Mutating a minibinder against a MarR family regulator

The target is the MarR family transcriptional regulator for hemolysin from Polynucleobacter sphagniphilus.

Target sequence: MDRILTNMHDFLITTLEEQFSVMLHSAARAYKQALDRRLKDLGVGQTGWMTIAFIARSDEPLSQIELAKRVGVEPPSMVPMIDRLVRHGLVSRQPSTVDKRMKFVLLTKSGAALYKKIEIEADRFRAALLSKVNKKDLSLIVKFLEQVYEAAESI

Starting binder sequence: GFSDKVEDLLEQLYNAVQATVEEDDDDKFHEAAANAYKIFEKLYDELEKEGYLDNLDMNPYELGEFLYLAAADNGYDEFYAKAADVLL

All structures and effects described here are computed predictions, and none has been confirmed by experiment.

1. The first mutant has proline in place of Glu23, a binder loop residue that only grazes the target's Arg84. Predicted affinity falls, and the starting design remains the parent. The mutant has no reliable bound pose to inspect, but proline restricts the backbone and may keep this loop from taking the shape it needs beside the arginine.

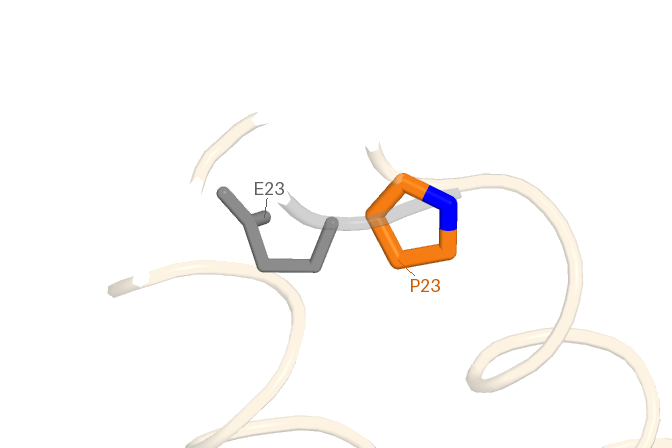
Proline in place of Glu23, with the old side chain gray and the new one orange; target residues, blue in close-ups, are too distant to appear here. Only one of the repeated predictions is pictured each time, with dashes for its possible hydrogen bonds; the discussion ignores those that don't recur across predictions.

2. Two mutations come together: glutamate in place of Phe29 and aspartate in place of Glu62. Phe29, on binder helix 2, lies against the target's Pro80, Met81 and Arg84, while Glu62, on helix 3, forms a salt bridge with the target's Arg101. The pair is predicted to be very harmful and is dropped. No dependable complex emerges. Putting a charge on a largely nonpolar patch is a plausible cause, though the shorter acid at position 62 could contribute.

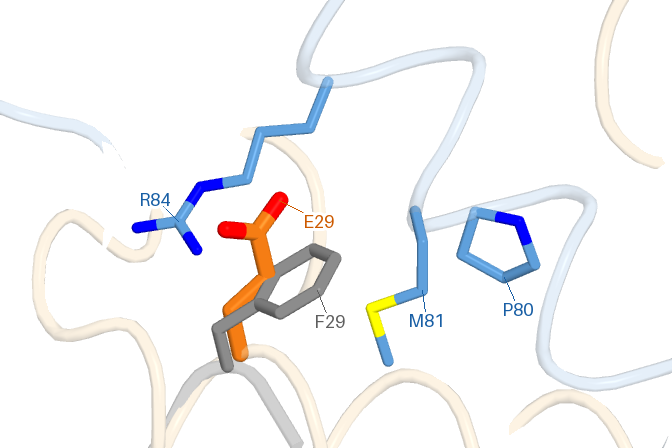
Glutamate in place of Phe29, overlaid on the parent's pose beside target Pro80, Met81 and Arg84.

3. Leucine goes in place of Tyr68, whose ring extends from binder helix 3 onto the target's Val79, Pro80 and Asp83. This mutant badly underperforms the parent in silico and is set aside. Its placement on the target is uncertain. Leucine is hydrophobic but shorter and branched, so it probably cannot cover the surface that tyrosine reaches.

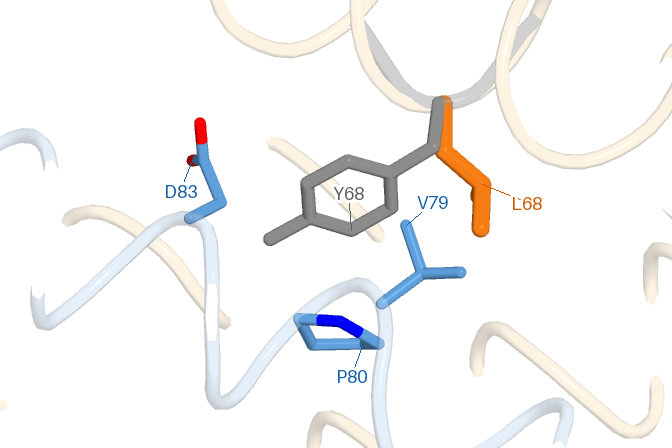
Leucine in place of Tyr68, overlaid on the parent's pose with target Val79, Pro80 and Asp83.

4. This mutant carries glutamate in place of His30 and aspartate in place of Asn59. His30, on binder helix 2, rests against the target's Met81, and the loop residue Asn59 just brushes the target's Arg101. Predicted affinity rises, and both mutations pass into the new parent. Glu30 hydrogen-bonds to the target's Thr47, while Asp59 has no lasting partner. Nearby, the binder gains a backbone hydrogen bond from Glu23 to target Arg84, a hydrogen bond from Asp26 to the backbone of target Gly45, and a salt bridge from Asp27 to target Lys40. Extra negative charge may suit this arginine-rich site, but neither mutation can be credited alone.

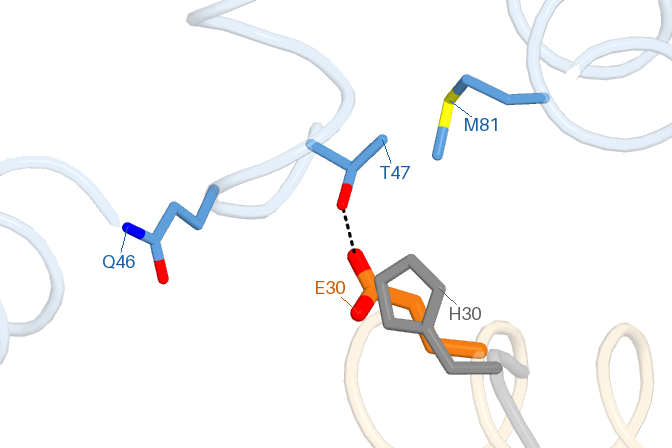
Glutamate in place of His30, near target Gln46, Thr47 and Met81.

5. Binder helix 3 receives tryptophan in place of Tyr61 and phenylalanine in place of Tyr68. Tyr61 hydrogen-bonds to the target's Gln64 and nestles among its Ile65, Pro75, Pro76 and Val79; Tyr68 covers the target's Val79, Pro80 and Asp83. Predicted affinity falls steeply, so the parent stays. The mutant finds no convincing binding arrangement. The larger ring may fit poorly at 61, or the lost hydroxyl may matter at 68, and this pairing cannot separate the two.

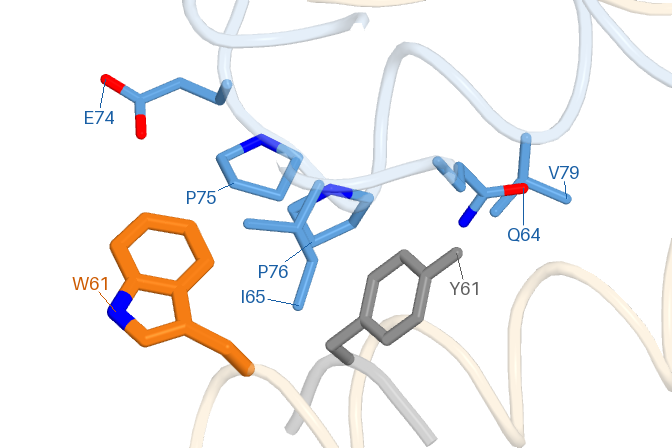
Tryptophan in place of Tyr61, among target Gln64, Ile65, Glu74, Pro75, Pro76 and Val79.

6. Here glutamate stands in place of Asp24, a binder loop residue whose backbone hydrogen-bonds to the target's Arg84. The mutation is predicted to be harmless, but brings no gain and is not kept. Glu24 makes the same bond, and a main-chain contact presumably cares little about an extra methylene in the side chain.

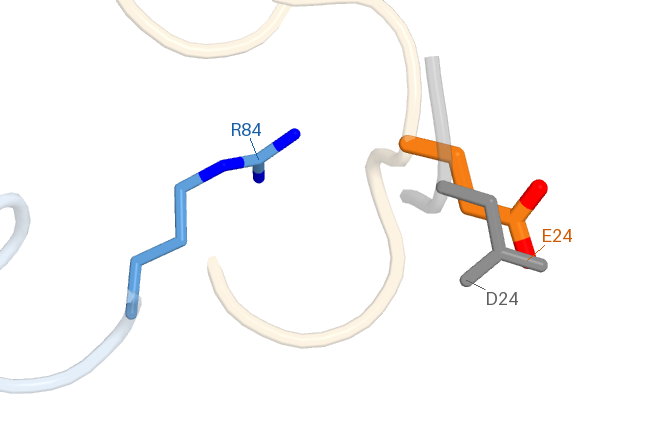
Glutamate in place of Asp24, beside target Arg84.

7. Next door, the binder takes aspartate in place of Glu23, which in this parent also bonds through its backbone to the target's Arg84. The mutant underperforms in silico and is discarded. That bond survives, and the backbone of binder Thr20 gains one to the target's Arg87. However, Arg87 loses its hydrogen bond to binder Ala72 and its salt bridge to binder Asp73, and binder Asp27 parts from target Lys40. The shorter side chain may shift the loop enough to disturb contacts farther away.

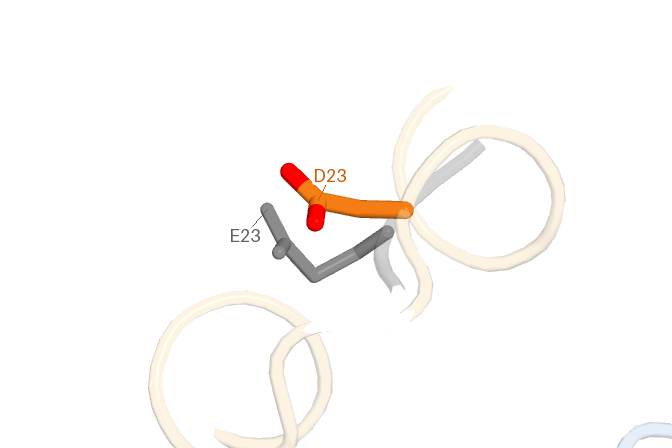
Aspartate in place of Glu23, with no target residue near enough to draw.

8. Threonine goes in place of both Asp24 and Asp26 of the binder. Asp24 holds the target's Arg84 through its backbone. Asp26, on helix 2, forms a salt bridge with that arginine, lies against target Val44 and Gly45, and hydrogen-bonds to the glycine's backbone. Together the mutations are predicted to be harmful, and neither is retained. Thr24 preserves the backbone bond, but Thr26 merely leans on Gly45. The lost carboxylate at 26 is the likelier cause, although that mutation is not tested alone.

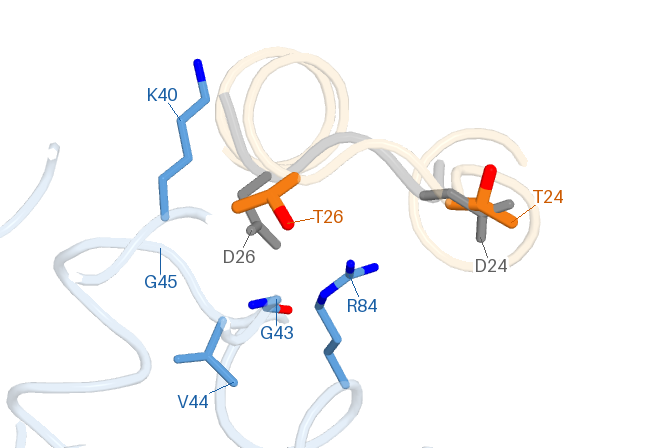
Threonines in place of Asp24 and Asp26, with target Lys40, Gly43, Val44, Gly45 and Arg84.

9. The binder now has isoleucine in place of Phe29, the ring that meets the target's Pro80, Met81 and Arg84. There is a large fall in predicted affinity, and the parent is unchanged. No trustworthy pose results. Hydrophobicity alone seems insufficient here: a small, beta-branched side chain probably cannot replace a flat ring spread across this patch.

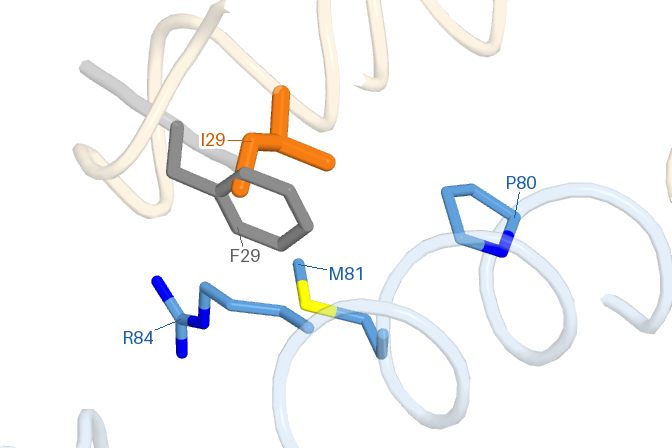
Isoleucine in place of Phe29, facing target Pro80, Met81 and Arg84.

10. Phenylalanine in place of Tyr68, now on its own, removes just the hydroxyl from the binder ring lying over target Val79, Pro80 and Asp83. It is predicted to be very harmful and is not adopted. The binder can no longer be placed with confidence, so this mutation could by itself account for the result of mutant 5. Tyr68 shows no hydrogen bond to the target, and its contacts do not explain so large an effect.

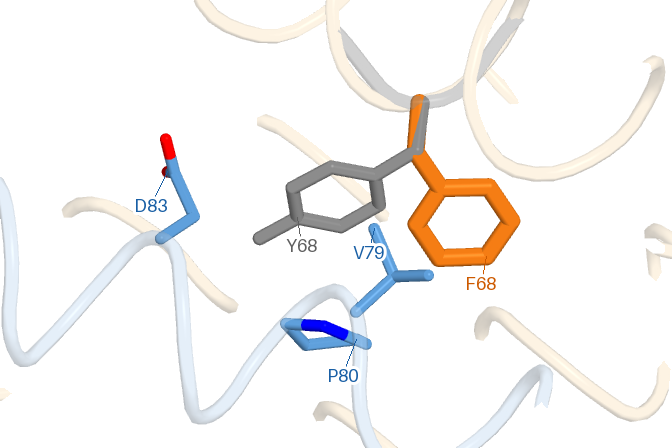
Phenylalanine in place of Tyr68, superposed on the parent's pose by target Val79, Pro80 and Asp83.

11. This mutant puts proline in place of Glu30, the binder helix 2 residue that hydrogen-bonds to the target's Thr47. Predicted affinity holds about level, and the parent keeps its glutamate. Pro30 makes no persistent contact, binder Asp26 loses its bond to the backbone of target Gly45, and binder Asp27 approaches the like-charged target Asp36. The Thr47 bond thus looks dispensable. Proline may be tolerated because it sits near the start of the helix, where it is least disruptive.

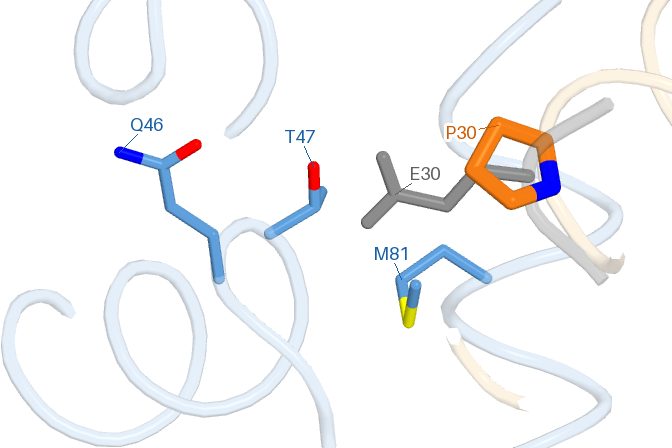
Proline in place of Glu30, near target Gln46, Thr47 and Met81.

12. Glutamine in place of Glu62 neutralizes the binder side chain that lies along the target's Arg101 and pairs with its charge. The mutant matches the parent in silico, more or less, and is not carried forward. Gln62 has only a glancing contact with the arginine, and binder Leu69 comes away from target Asp83. The salt bridge appears to add little, perhaps because water competes well for these charges.

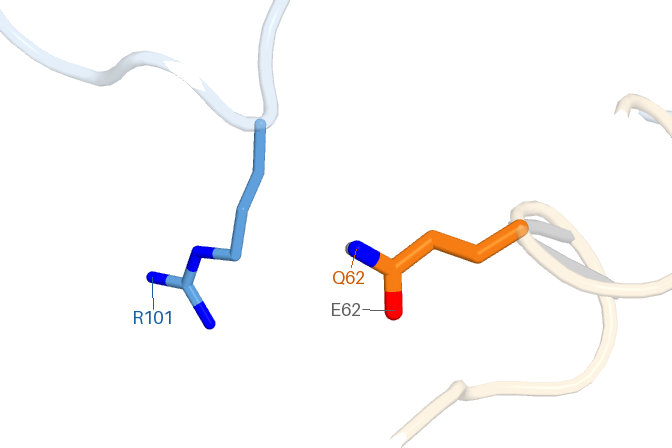
Glutamine in place of Glu62, beside target Arg101.

13. Aspartate goes in place of Gly75, a binder loop residue with no sustained contact with the target. The mutation is predicted to be helpful, and this mutant becomes the parent. Asp75 does not engage the target either, and salt bridges disappear between binder Asp27 and target Lys40 and between binder Glu65 and target Lys103. The contacts do not explain the gain; a less flexible loop or longer-range attraction to the basic site is possible.

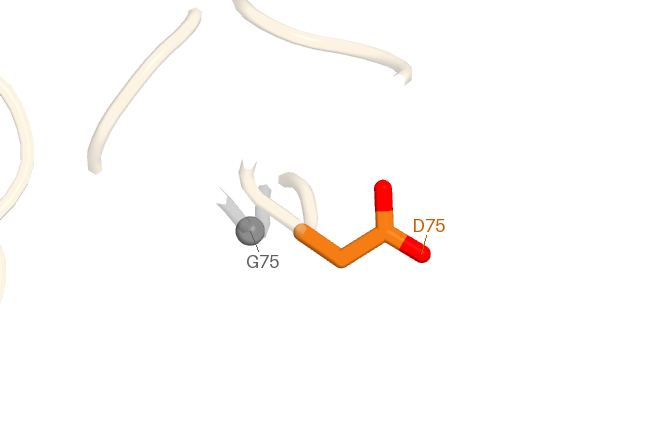
Aspartate in place of Gly75, with no target residue within drawing range.

14. The parent carrying Asp75 receives phenylalanine in place of Tyr68, which still sits on the target's Val79, Pro80 and Asp83. Predicted affinity falls sharply, and tyrosine stays. Once more there is no well-defined complex, suggesting that whatever binder Asp75 contributes cannot make up for the missing hydroxyl.

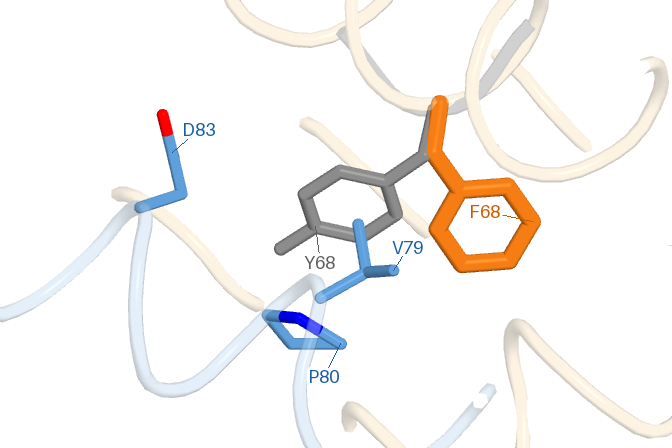
Phenylalanine in place of Tyr68, laid onto the parent's pose against target Val79, Pro80 and Asp83.

15. This mutant has tryptophan in place of Gly64, a position on binder helix 3 that makes no regular contact with the target. It outperforms the parent in silico and replaces it. Trp64 lies against the target's Pro76, Val79 and Pro80 and hydrogen-bonds to the backbone of Pro76, while binder Glu65 regains a salt bridge with target Arg93. The indole probably fills space left open between binder Tyr61 and Tyr68, burying nonpolar surface while offering its NH to a carbonyl. Replacing glycine may also steady the helix.

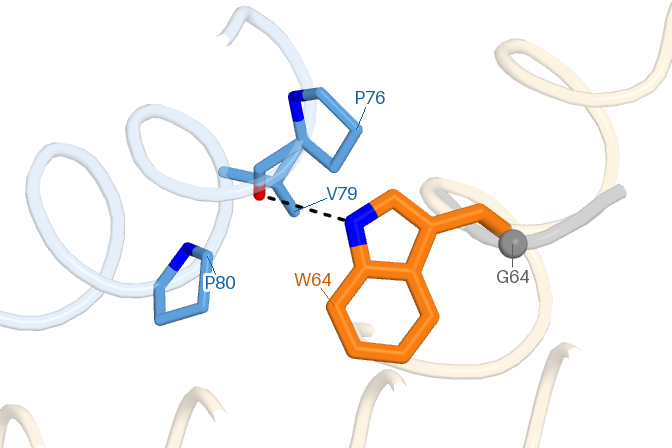
Tryptophan in place of Gly64, with target Pro76, Val79 and Pro80.

16. The parent carrying Trp64 receives phenylalanine in place of Tyr68, whose target partners remain Val79, Pro80 and Asp83. This time the mutation is predicted to be harmless, though without a gain it is not kept. Phe68 touches the same residues as the tyrosine. Binder Trp64 shares Val79 and Pro80 with it and likely secures the patch well enough to make the hydroxyl unnecessary. A position's apparent strictness can depend on its neighbors.

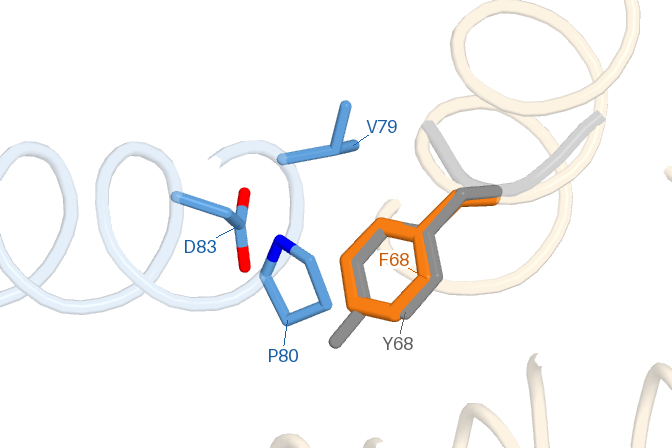
Phenylalanine in place of Tyr68, alongside target Val79, Pro80 and Asp83.

17. Arginine in place of Asp73 reverses a charge on binder helix 3, where the aspartate forms a salt bridge with the target's Arg87 but also lies near its Asp83. Predicted affinity is essentially unchanged, and the parent stands. Arg73 gives up both interactions and comes close to the target's Arg93. With mixed charges on this part of the target, either sign meets some repulsion, and the changes may roughly cancel.

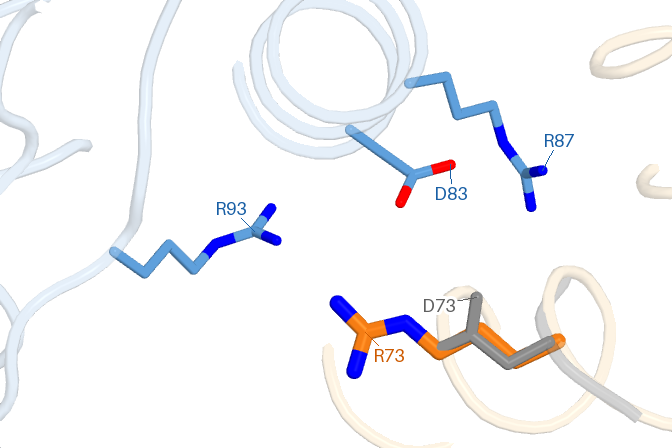
Arginine in place of Asp73, near target Asp83, Arg87 and Arg93.

The best design is mutant 15, which far outperforms the start in silico and has a confidently predicted interface. It carries glutamate in place of His30, aspartate in place of Asn59, tryptophan in place of Gly64 and aspartate in place of Gly75.

Final binder sequence: GFSDKVEDLLEQLYNAVQATVEEDDDDKFEEAAANAYKIFEKLYDELEKEGYLDNLDMDPYELWEFLYLAAADNDYDEFYAKAADVLL

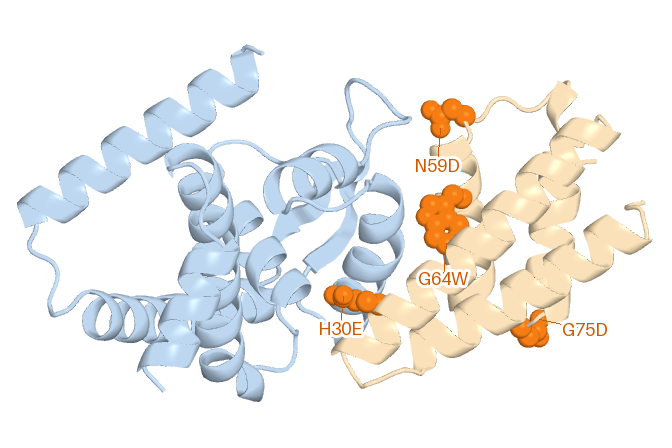
The final complex, with the target pale blue, the binder pale orange and the side chains that differ from the start as orange spheres.

The predictions favor a binder that covers the target's nonpolar stretch of Pro75, Pro76, Val79, Pro80 and Met81 with aromatic rings. On the binder, that means phenylalanine at 29, tryptophan at 64 and tyrosine at 68, with phenylalanine tolerated at 68 only once Trp64 is present. Binder Tyr61 extends this cover and bonds to the target's Gln64, though it is never varied alone. The aliphatic replacements tried at 29 and 68 are strongly disfavored.

Around that core, the predictions favor acidic residues facing the target's arginines. Binder Asp26, paired with target Arg84, seems worth preserving, and binder position 23 does better with glutamate than with proline or aspartate. Glu30 and Asp59 as a pair, and Asp75 alone, raise the binder's predicted affinity, although neither aspartate has a steady target partner. The individual polar contacts of binder positions 30, 62 and 73 can each be given up at little predicted cost, so the main things to avoid are shrinking the aromatic core and disturbing the acidic segment beside the target's Arg84.